User: The target is the cyclic di-GMP phosphodiesterase response regulator RpfG from Candidatus Heimdallarchaeota archaeon LC_3, possibly just one domain of it.

Target sequence: MHSMETKDLIDTTLKYTKNLDKKKILIVDDNEDQLLALKFLFTTYNKDKEYITFNSPEKAIKYLIRLKDEKYQEIMNEVDDIDIIISDYNMLPKNGLDFFKDLQKIDSSIPFILISSFLSDSIKNAAYELGVLDCIEKQVNIREMLNKIAFYIT

Starting 65-residue minibinder: PSFWDVLVRLVSIVRRNGRTDEGWAEIRQLRAFIAEGLGLSEEEEREVLRRLARHVDEVQRELEQ

A model of the two together, with the target as the first chain:
């Protein structure tokens, strides 16, 4: 009995440590075909990450609020946080910058990347002024997009 | 069309009608653009499409709960 209790504690500690080493990447896009395509690319080319997907900014914000409350209640024992957020720009009723502004009211410390098929210079400039980490275009050069994302999540 | 557009279209076809003769014909036409853009062998392309189909099924179940 004594050795089984110790083994269970060790096993639990090892699982907890493995989860903490794995980066957690939140992906938001209200187009489900695009969301699935992004997750497919990232899981294929940047393995050993946890990708958490939402098809609306509202769902993503609700998740982050819940996570923050659980973290507060576990203040002495555990940290399980989102390492980076990757969001599309073209979303309705709120776009990716509206989402970023709402997020900053809750937690301004999470790195945030905009990704979109088209981003004007004026949108990119506004995003950088607000504190967005990078703006990445979904372009014909998919390797460049994947390399930029890999830089932030490795 | 860009590689991104082709990939999103493939996901769309797999989700809605990937098992019909029309769906397979459309996938075959799009595969050449993917292989050319990524420099994949025919075997690598086939594996990517196989993985894509599994991925779409899995995520669809997650979204439906």
């Amino acid at each position: 009995m004594h050795s089984m209790e110790t083994k269970d504690l060790i096993d639990t500690t090892l699982k907890y440590t493995k989860n903490l080493d794995k980066k957690k990447i939140l992906i938001v896009d209200d187009n489900e075909d695009q969301l699935l395509a992004l997750k497919f690319l990232f899981t294929t080319y940047n393995k050993d990450k946890e990708y958490i997907t939402f098809n609306s900014p509202e769902k993503a914000i609700k998740y982050l609020i819940r996570l923050k409350d659980e973290k507060y209640q576990e203040i002495m024992n555990e940290v399980d946080d989102i390492d980076i957020i990757i969001s599309d720009y073209n979303m309705l009723p709120k776009n990716g910058l509206d989402f970023f502004k709402d997020l900053q009211k809750i937690d301004s410390s999470i790195p945030f990347i905009l990704i979109s098929s088209f981003l004007s210079d004026s949108i990119k400039n506004a995003a950088y002024e607000l504190g967005v980490l990078d703006c990445i275009e979904k372009q014909v050069n998919i390797r460049e997009m994947l390399n930029k994302i890999a830089f932030y999540i490795t | 069309p860009s590689f991104w557009d082709v990939l999103v279209r493939l996901v769309s076809i797999v989700r809605r009608n990937g098992r019909t003769d029309e769906g397979w014909a459309e996938i075959r036409q799009l595969r050449a653009f993917i292989a050319e853009g990524l420099g994949l062998s025919e075997e690598e392309e086939r594996e990517v499409l196989r993985r894509l189909a599994r991925h779409v099924d899995e995520v669809q179940r997650e979204l439906e709960q």

Where is the site?

Model: It centers on the target's helical stretch from E32 to Y45, with acidic E32 and D33 at one end and nonpolar L36, A37, F40 and L41 along it. Target K138, Q139, I142 and R143 lie alongside. Every structure and binding verdict here is computed, not measured.

User: The starting design is our baseline, the running best against which each step is compared. What about V8I/L52I? Binder V8, in helix 1, rests against target D33 and Q34, and L52, in helix 3, against target F40.

Model: The pair is predicted to impair binding, and no reliable pose emerges. Both edits keep nonpolar character, so side-chain shape may matter, though neither can be blamed alone.

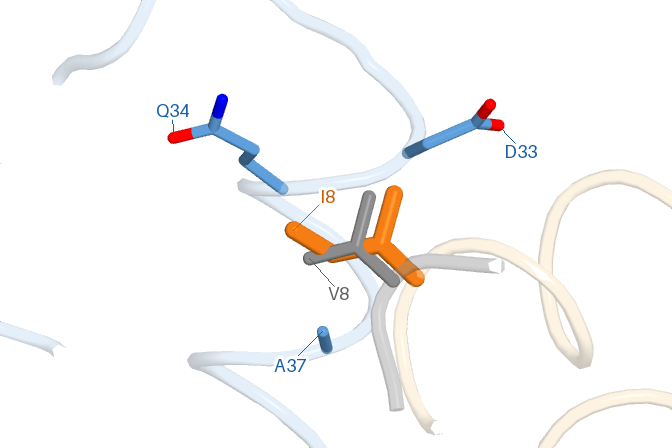
V8I near target D33, Q34 and A37, with the old side chain gray, the new one orange and target residues blue. Dashes in these pictures mark polar contacts in a single prediction; the discussion ignores those that don't recur across predictions.

User: Next is L52M/V56Y. Both sit in helix 3, with L52 on target F40 and V56 on target L36.

Model: This is inferior by the score, and its placement is uncertain. Tyrosine may crowd target L36, or flexible methionine may support the F40 ring less well than leucine.

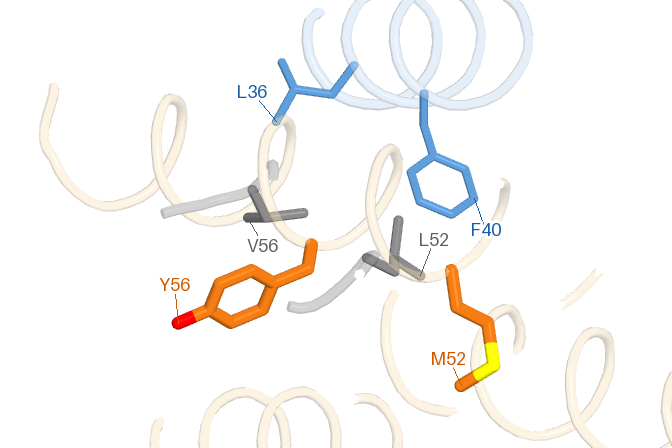
L52M/V56Y laid onto the baseline pose, with target L36 and F40.

User: How does V11G/E62Q fare? V11 in helix 1 touches target D33, L36 and A37, while E62 in helix 3 forms a salt bridge with target K39.

Model: It brings a large predicted loss, with no dependable pose. Glycine removes a packing side chain and tends to loosen helices, while glutamine gives up the charge that pairs with lysine. Either could contribute.

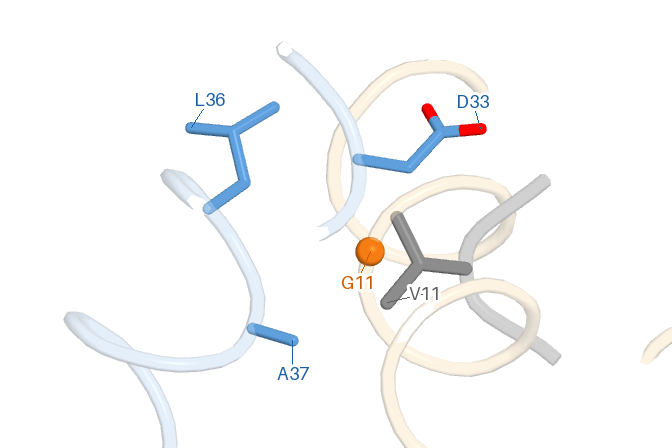
V11G beside target D33, L36 and A37.

User: And L7M/L63E? L7 in helix 1 lies on target A37 and L41, and L63, near the end of helix 3, meets target E32.

Model: The calculation disfavors it and cannot place the binder confidently. A glutamate beside target E32 could be repelled, and methionine may fit the nonpolar patch differently.

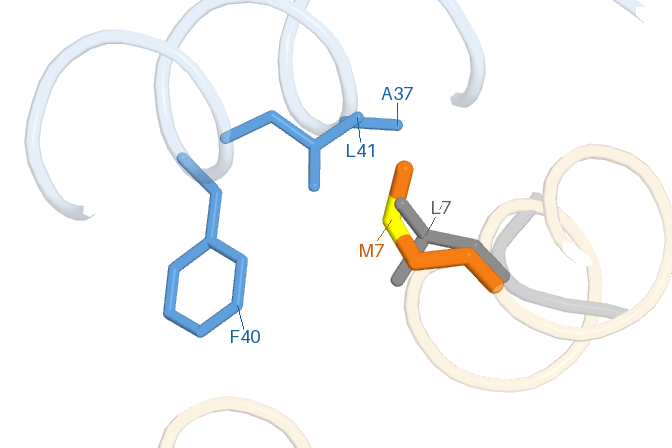
L7M with target A37, F40 and L41.

User: Consider S2L/V8Y. S2 is a binder loop residue without steady target contact, and V8 sits against target D33 and Q34.

Model: Predicted binding is greatly impaired, and the pose is unresolved. Tyrosine's rigid ring may be too bulky against the target helix, although an effect of S2L cannot be excluded.

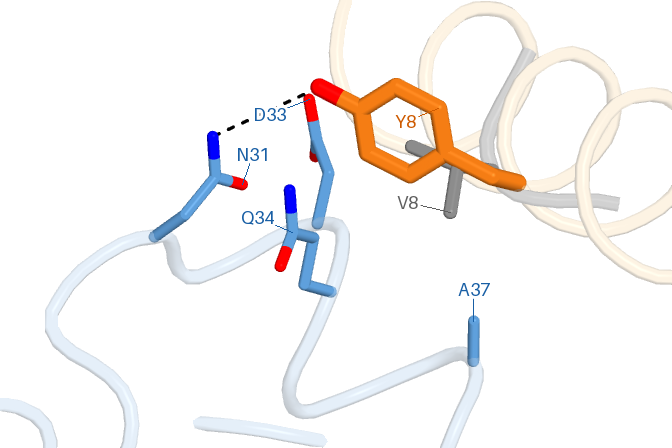
V8Y among target N31, D33, Q34 and A37.

User: What happens with S12D/L63T? S12 in helix 1 hydrogen-bonds to target D33, and L63 touches target E32.

Model: The result is a predicted loss, without a trustworthy pose. Aspartate plausibly replaces a hydrogen bond with repulsion from target D33. Threonine is also shorter than leucine and less suited to a helix.

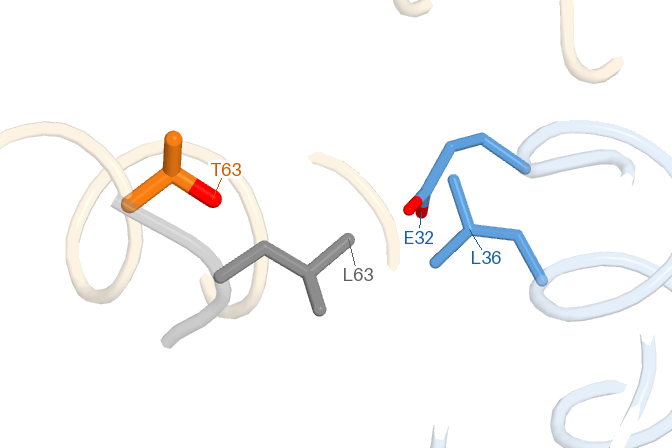
L63T near target E32 and L36.

User: Now R15I/L63I. R15 in helix 1 forms salt bridges with target E32 and D33 and leans on target L36. L63 also meets that E32.

Model: This one is far inferior by the score, and no convincing arrangement appears. Isoleucine cannot pair with either acid, so losing the arginine is a likely cause, though L63I is not separated from it.

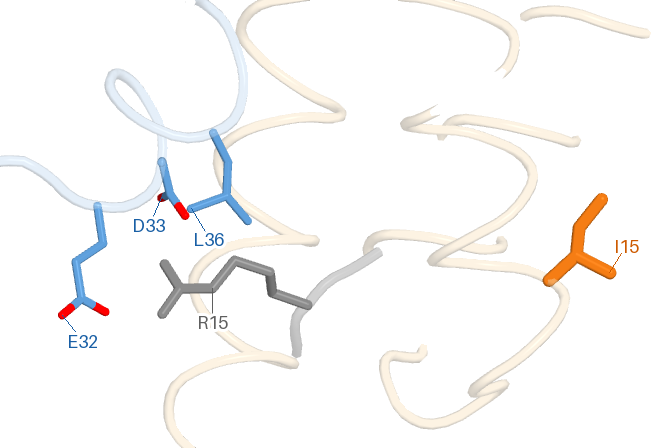
R15I laid onto the baseline pose, with target E32, D33 and L36.

User: What of L7N/S12A? L7 covers target A37 and L41, and S12 donates a hydrogen bond to target D33.

Model: These edits are disfavored by the calculation, which leaves the pose in doubt. Asparagine brings a polar amide to a greasy patch, and alanine lacks serine's hydroxyl, so both may sacrifice something useful.

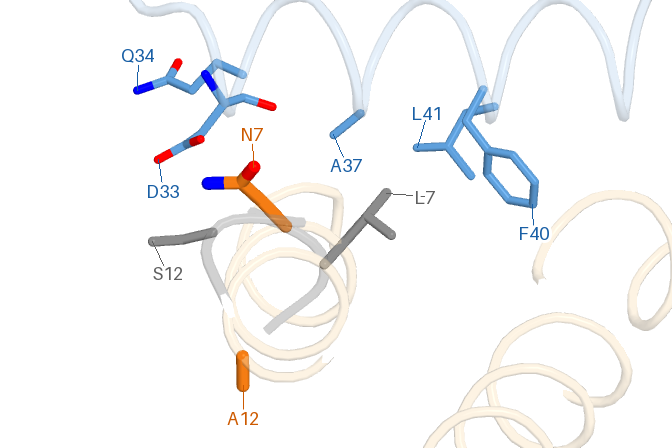
L7N/S12A with target D33, Q34, A37, F40 and L41.

User: Take V11E/R51L. V11 contacts target D33, L36 and A37. R51 in helix 3 lies against target F40 and hydrogen-bonds to target T44.

Model: A large loss is predicted, and the binder finds no reliable position. Glutamate would put a negative charge between nonpolar residues and an aspartate, probably a poor match. Leucine also cannot supply arginine's hydrogen bond.

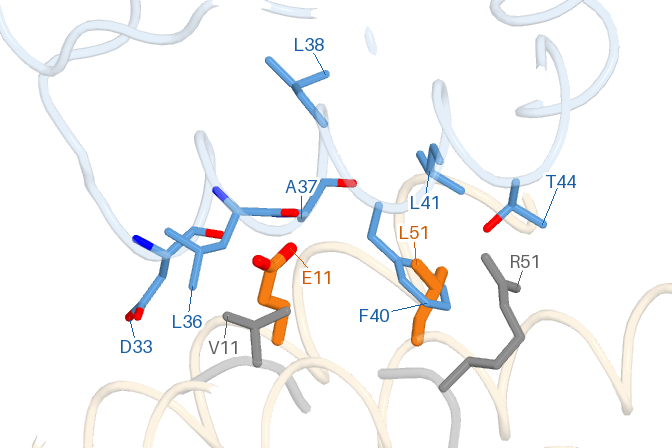
V11E/R51L laid onto the baseline pose, with target D33, L36, A37, L38, F40, L41 and T44.

User: How about R15P/R16L? Both helix 1 arginines form salt bridges with target D33, and R15 also reaches target E32 and L36.

Model: The calculation strongly disfavors this, offering no credible pose. Two positive charges vanish from beside the target's acidic pair, and proline may disrupt the binder's helix as well.

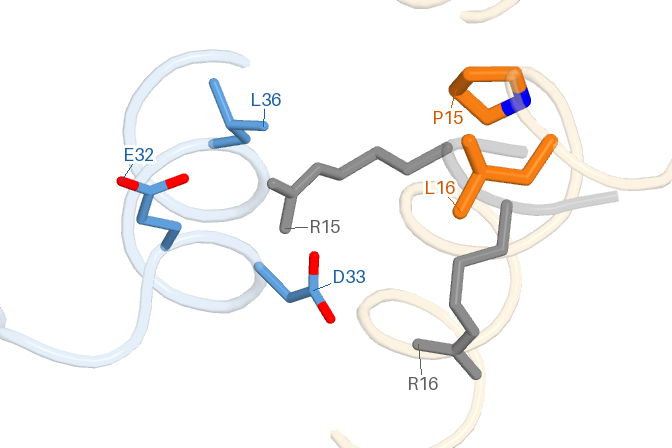
R15P/R16L facing target E32, D33 and L36.

User: Then L7Y/L63Q, where L7 touches target A37 and L41, and L63 touches target E32?

Model: It is predicted to impair binding severely, with the placement unsettled. Burying tyrosine's hydroxyl on a nonpolar surface could be costly, or glutamine may pack less well than leucine.

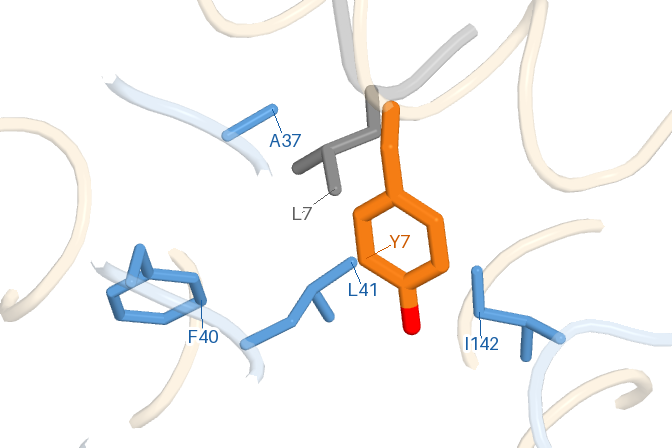
L7Y with target A37, F40, L41 and I142.

User: What does L7M/L52W do? These leucines contact the target's A37 and L41, and its F40, respectively.

Model: By the score it is far inferior, and it lacks a dependable pose. L7M fares less badly alongside L63E, which hints that tryptophan is too bulky at binder position 52.

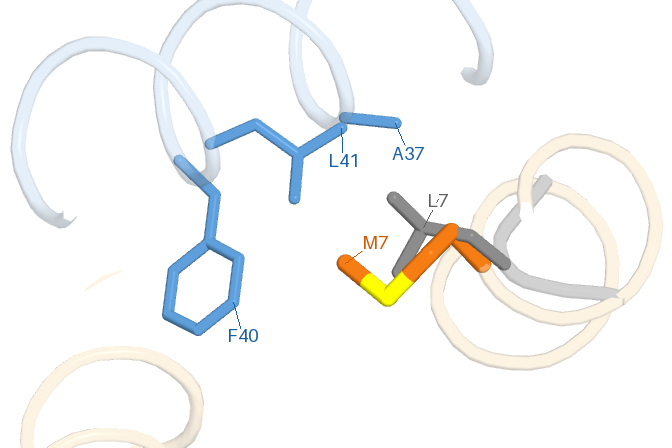
L7M beside target A37, F40 and L41.

User: And V8I/L52A, with V8 against target D33 and Q34 and L52 against target F40?

Model: That gives a predicted loss and an uncertain pose. Alanine may leave a gap beside target F40. However, V8I is shared with the first step and could contribute to both results.

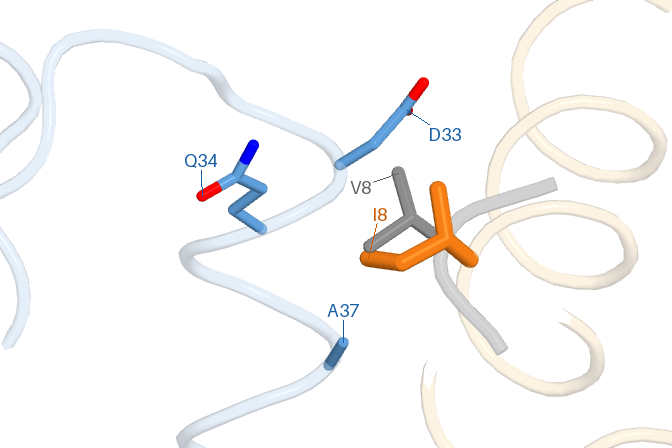
V8I next to target D33, Q34 and A37.

User: Next is V8L/V48L. V8 touches target D33 and Q34, and V48 in helix 3 touches target F40.

Model: This is predicted to improve binding greatly and becomes the baseline. Both leucines keep the valines' partners. Elsewhere, binder F3 and L38 gain packing on target L41, and the backbone of binder G37 hydrogen-bonds to target R143, while binder H55 loses its contact with target K39.

Leucine reaches farther than valine and suits helices better than valine or isoleucine, which branch next to the backbone. That may seat the binder more snugly, but the credit belongs to the pair.

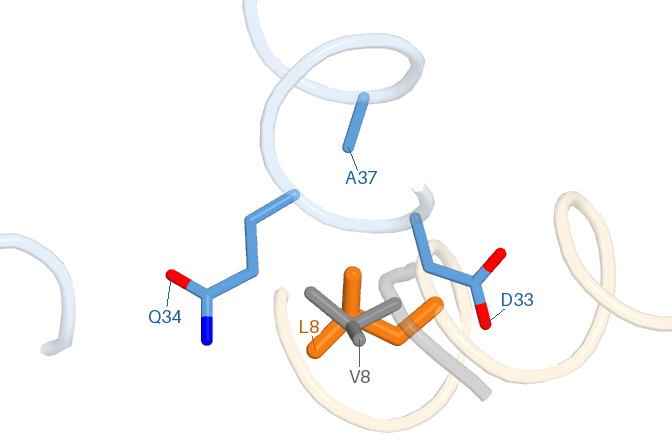
V8L with target D33, Q34 and A37.

User: From that baseline, what about L7F/R31A? L7 now touches target A37, F40 and L41. R31 in helix 2 has no steady target contact.

Model: The predicted loss is large. The pose shifts, and F7 lies on target D33, Q34 and A37. Binder L38 gains contact with target R143, but binder L8 leaves target D33, and R15 loses its salt bridge to target E32 and its packing on target L36. The ring could drive this shift, or R31 could help hold the binder's shape.

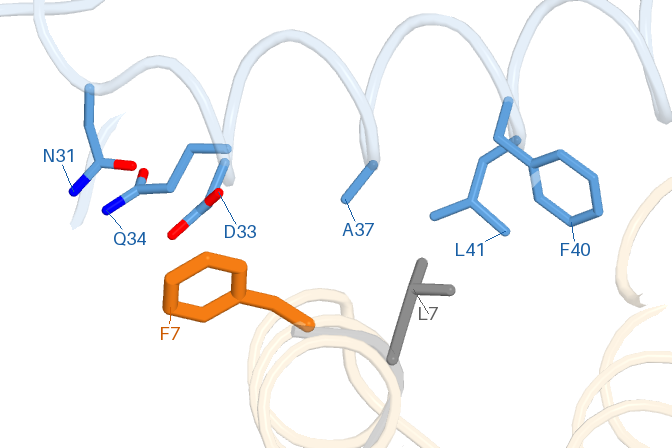
L7F with target N31, D33, Q34, A37, F40 and L41.

User: And L7F/I27M? L7 has those same three partners, and I27 in helix 2 makes no lasting contact with the target.

Model: It is superior by the score and becomes the baseline, keeping V8L/V48L. F7 stays on target A37, F40 and L41, while M27 remains off the interface. Binder D5 gains a hydrogen bond to target Q139, R16 a salt bridge to target D33, and the binder's L38 backbone a hydrogen bond to target Y45. Binder F3 loses target L41, and H55 loses target T43.

Phenylalanine plausibly covers this nonpolar patch well. Since L7F appears in both a loss and a gain, the accompanying helix 2 edit seems to matter, in a way the contacts do not explain.

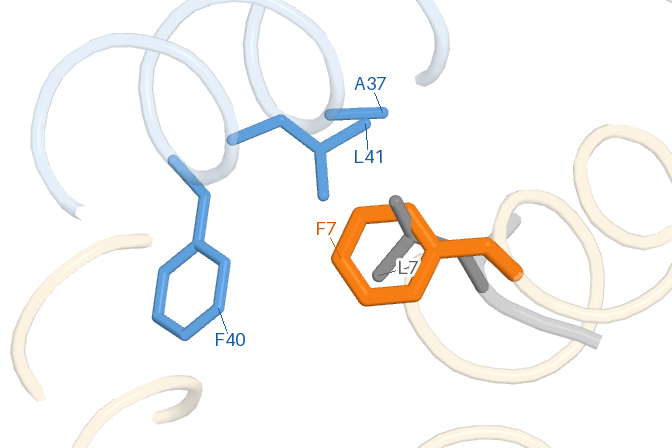
L7F against target A37, F40 and L41.

User: What about A35S/L38M, both in helix 2? Binder A35 has no steady target contact. Binder L38 rests on target L41 and Y45, and its backbone hydrogen-bonds to that tyrosine.

Model: It is heavily disfavored by the calculation, with no reliable pose. Methionine may fit those partners less neatly, or serine may weaken the helix that presents position 38.

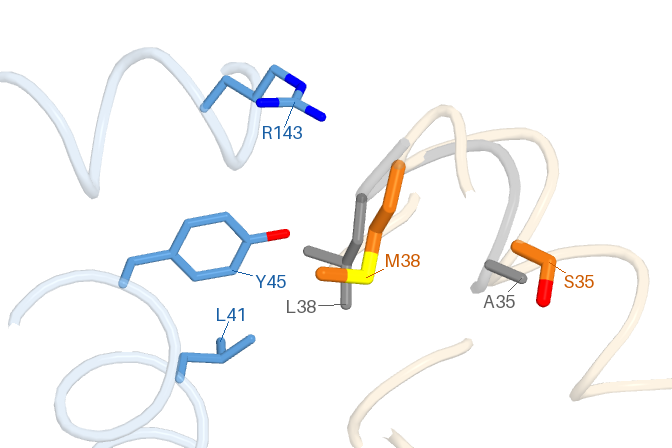
A35S/L38M with target L41, Y45 and R143.

User: How does G37A/A53E compare? Binder G37 in helix 2 hydrogen-bonds through its backbone to target R143, and A53 in helix 3 has no consistent target partner.

Model: The pair is predicted to impair binding. The new alanine only grazes target I142 and R143, and the glutamate makes no steady contact. Glycine may allow a close backbone approach that a methyl group hinders, though A53E could act indirectly.

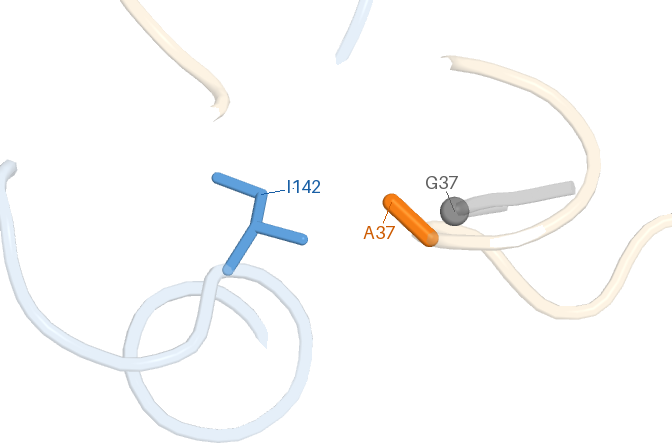
G37A near target I142.

User: Which design is best overall?

Model: The one carrying L7F/V8L/I27M/V48L. It is far superior to the start by the score, and its interface is predicted with confidence.

Its sequence: PSFWDVFLRLVSIVRRNGRTDEGWAEMRQLRAFIAEGLGLSEEEERELLRRLARHVDEVQRELEQ

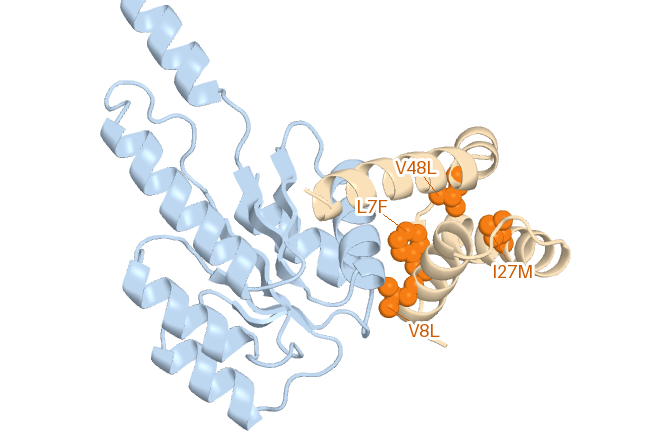
The final complex, with the target pale blue, the binder pale orange and side chains that differ from the start as orange spheres.

User: So what does this target want from a binder?

Model: The predictions favor nonpolar packing along the target helix, flanked by matching charges. In helix 1, binder F7 covers target A37, F40 and L41, L8 meets target D33 and Q34, and compact V11 sits over target L36 and A37. Binder F3 and W4, never edited, extend the contact to target I142 and K138. In helix 3, binder L48, R51, L52 and H55 surround target F40, while V56 and V59 cover target L36.

Around this, the favored design keeps binder R15 and R16 at the target's acidic end, E62 opposite target K39, and L63 against target E32. In helix 2, it keeps a small G37 by target R143 and a nonpolar L38 against target L41 and Y45.

The predictions argue against acids at binder positions 11, 12 and 63, removal of the helix 1 arginines, polar groups at 7, and large rings at 8, 52 or 56. Every step pairs two edits, so these preferences are inferences, and even positions off the interface may change the modelled fit.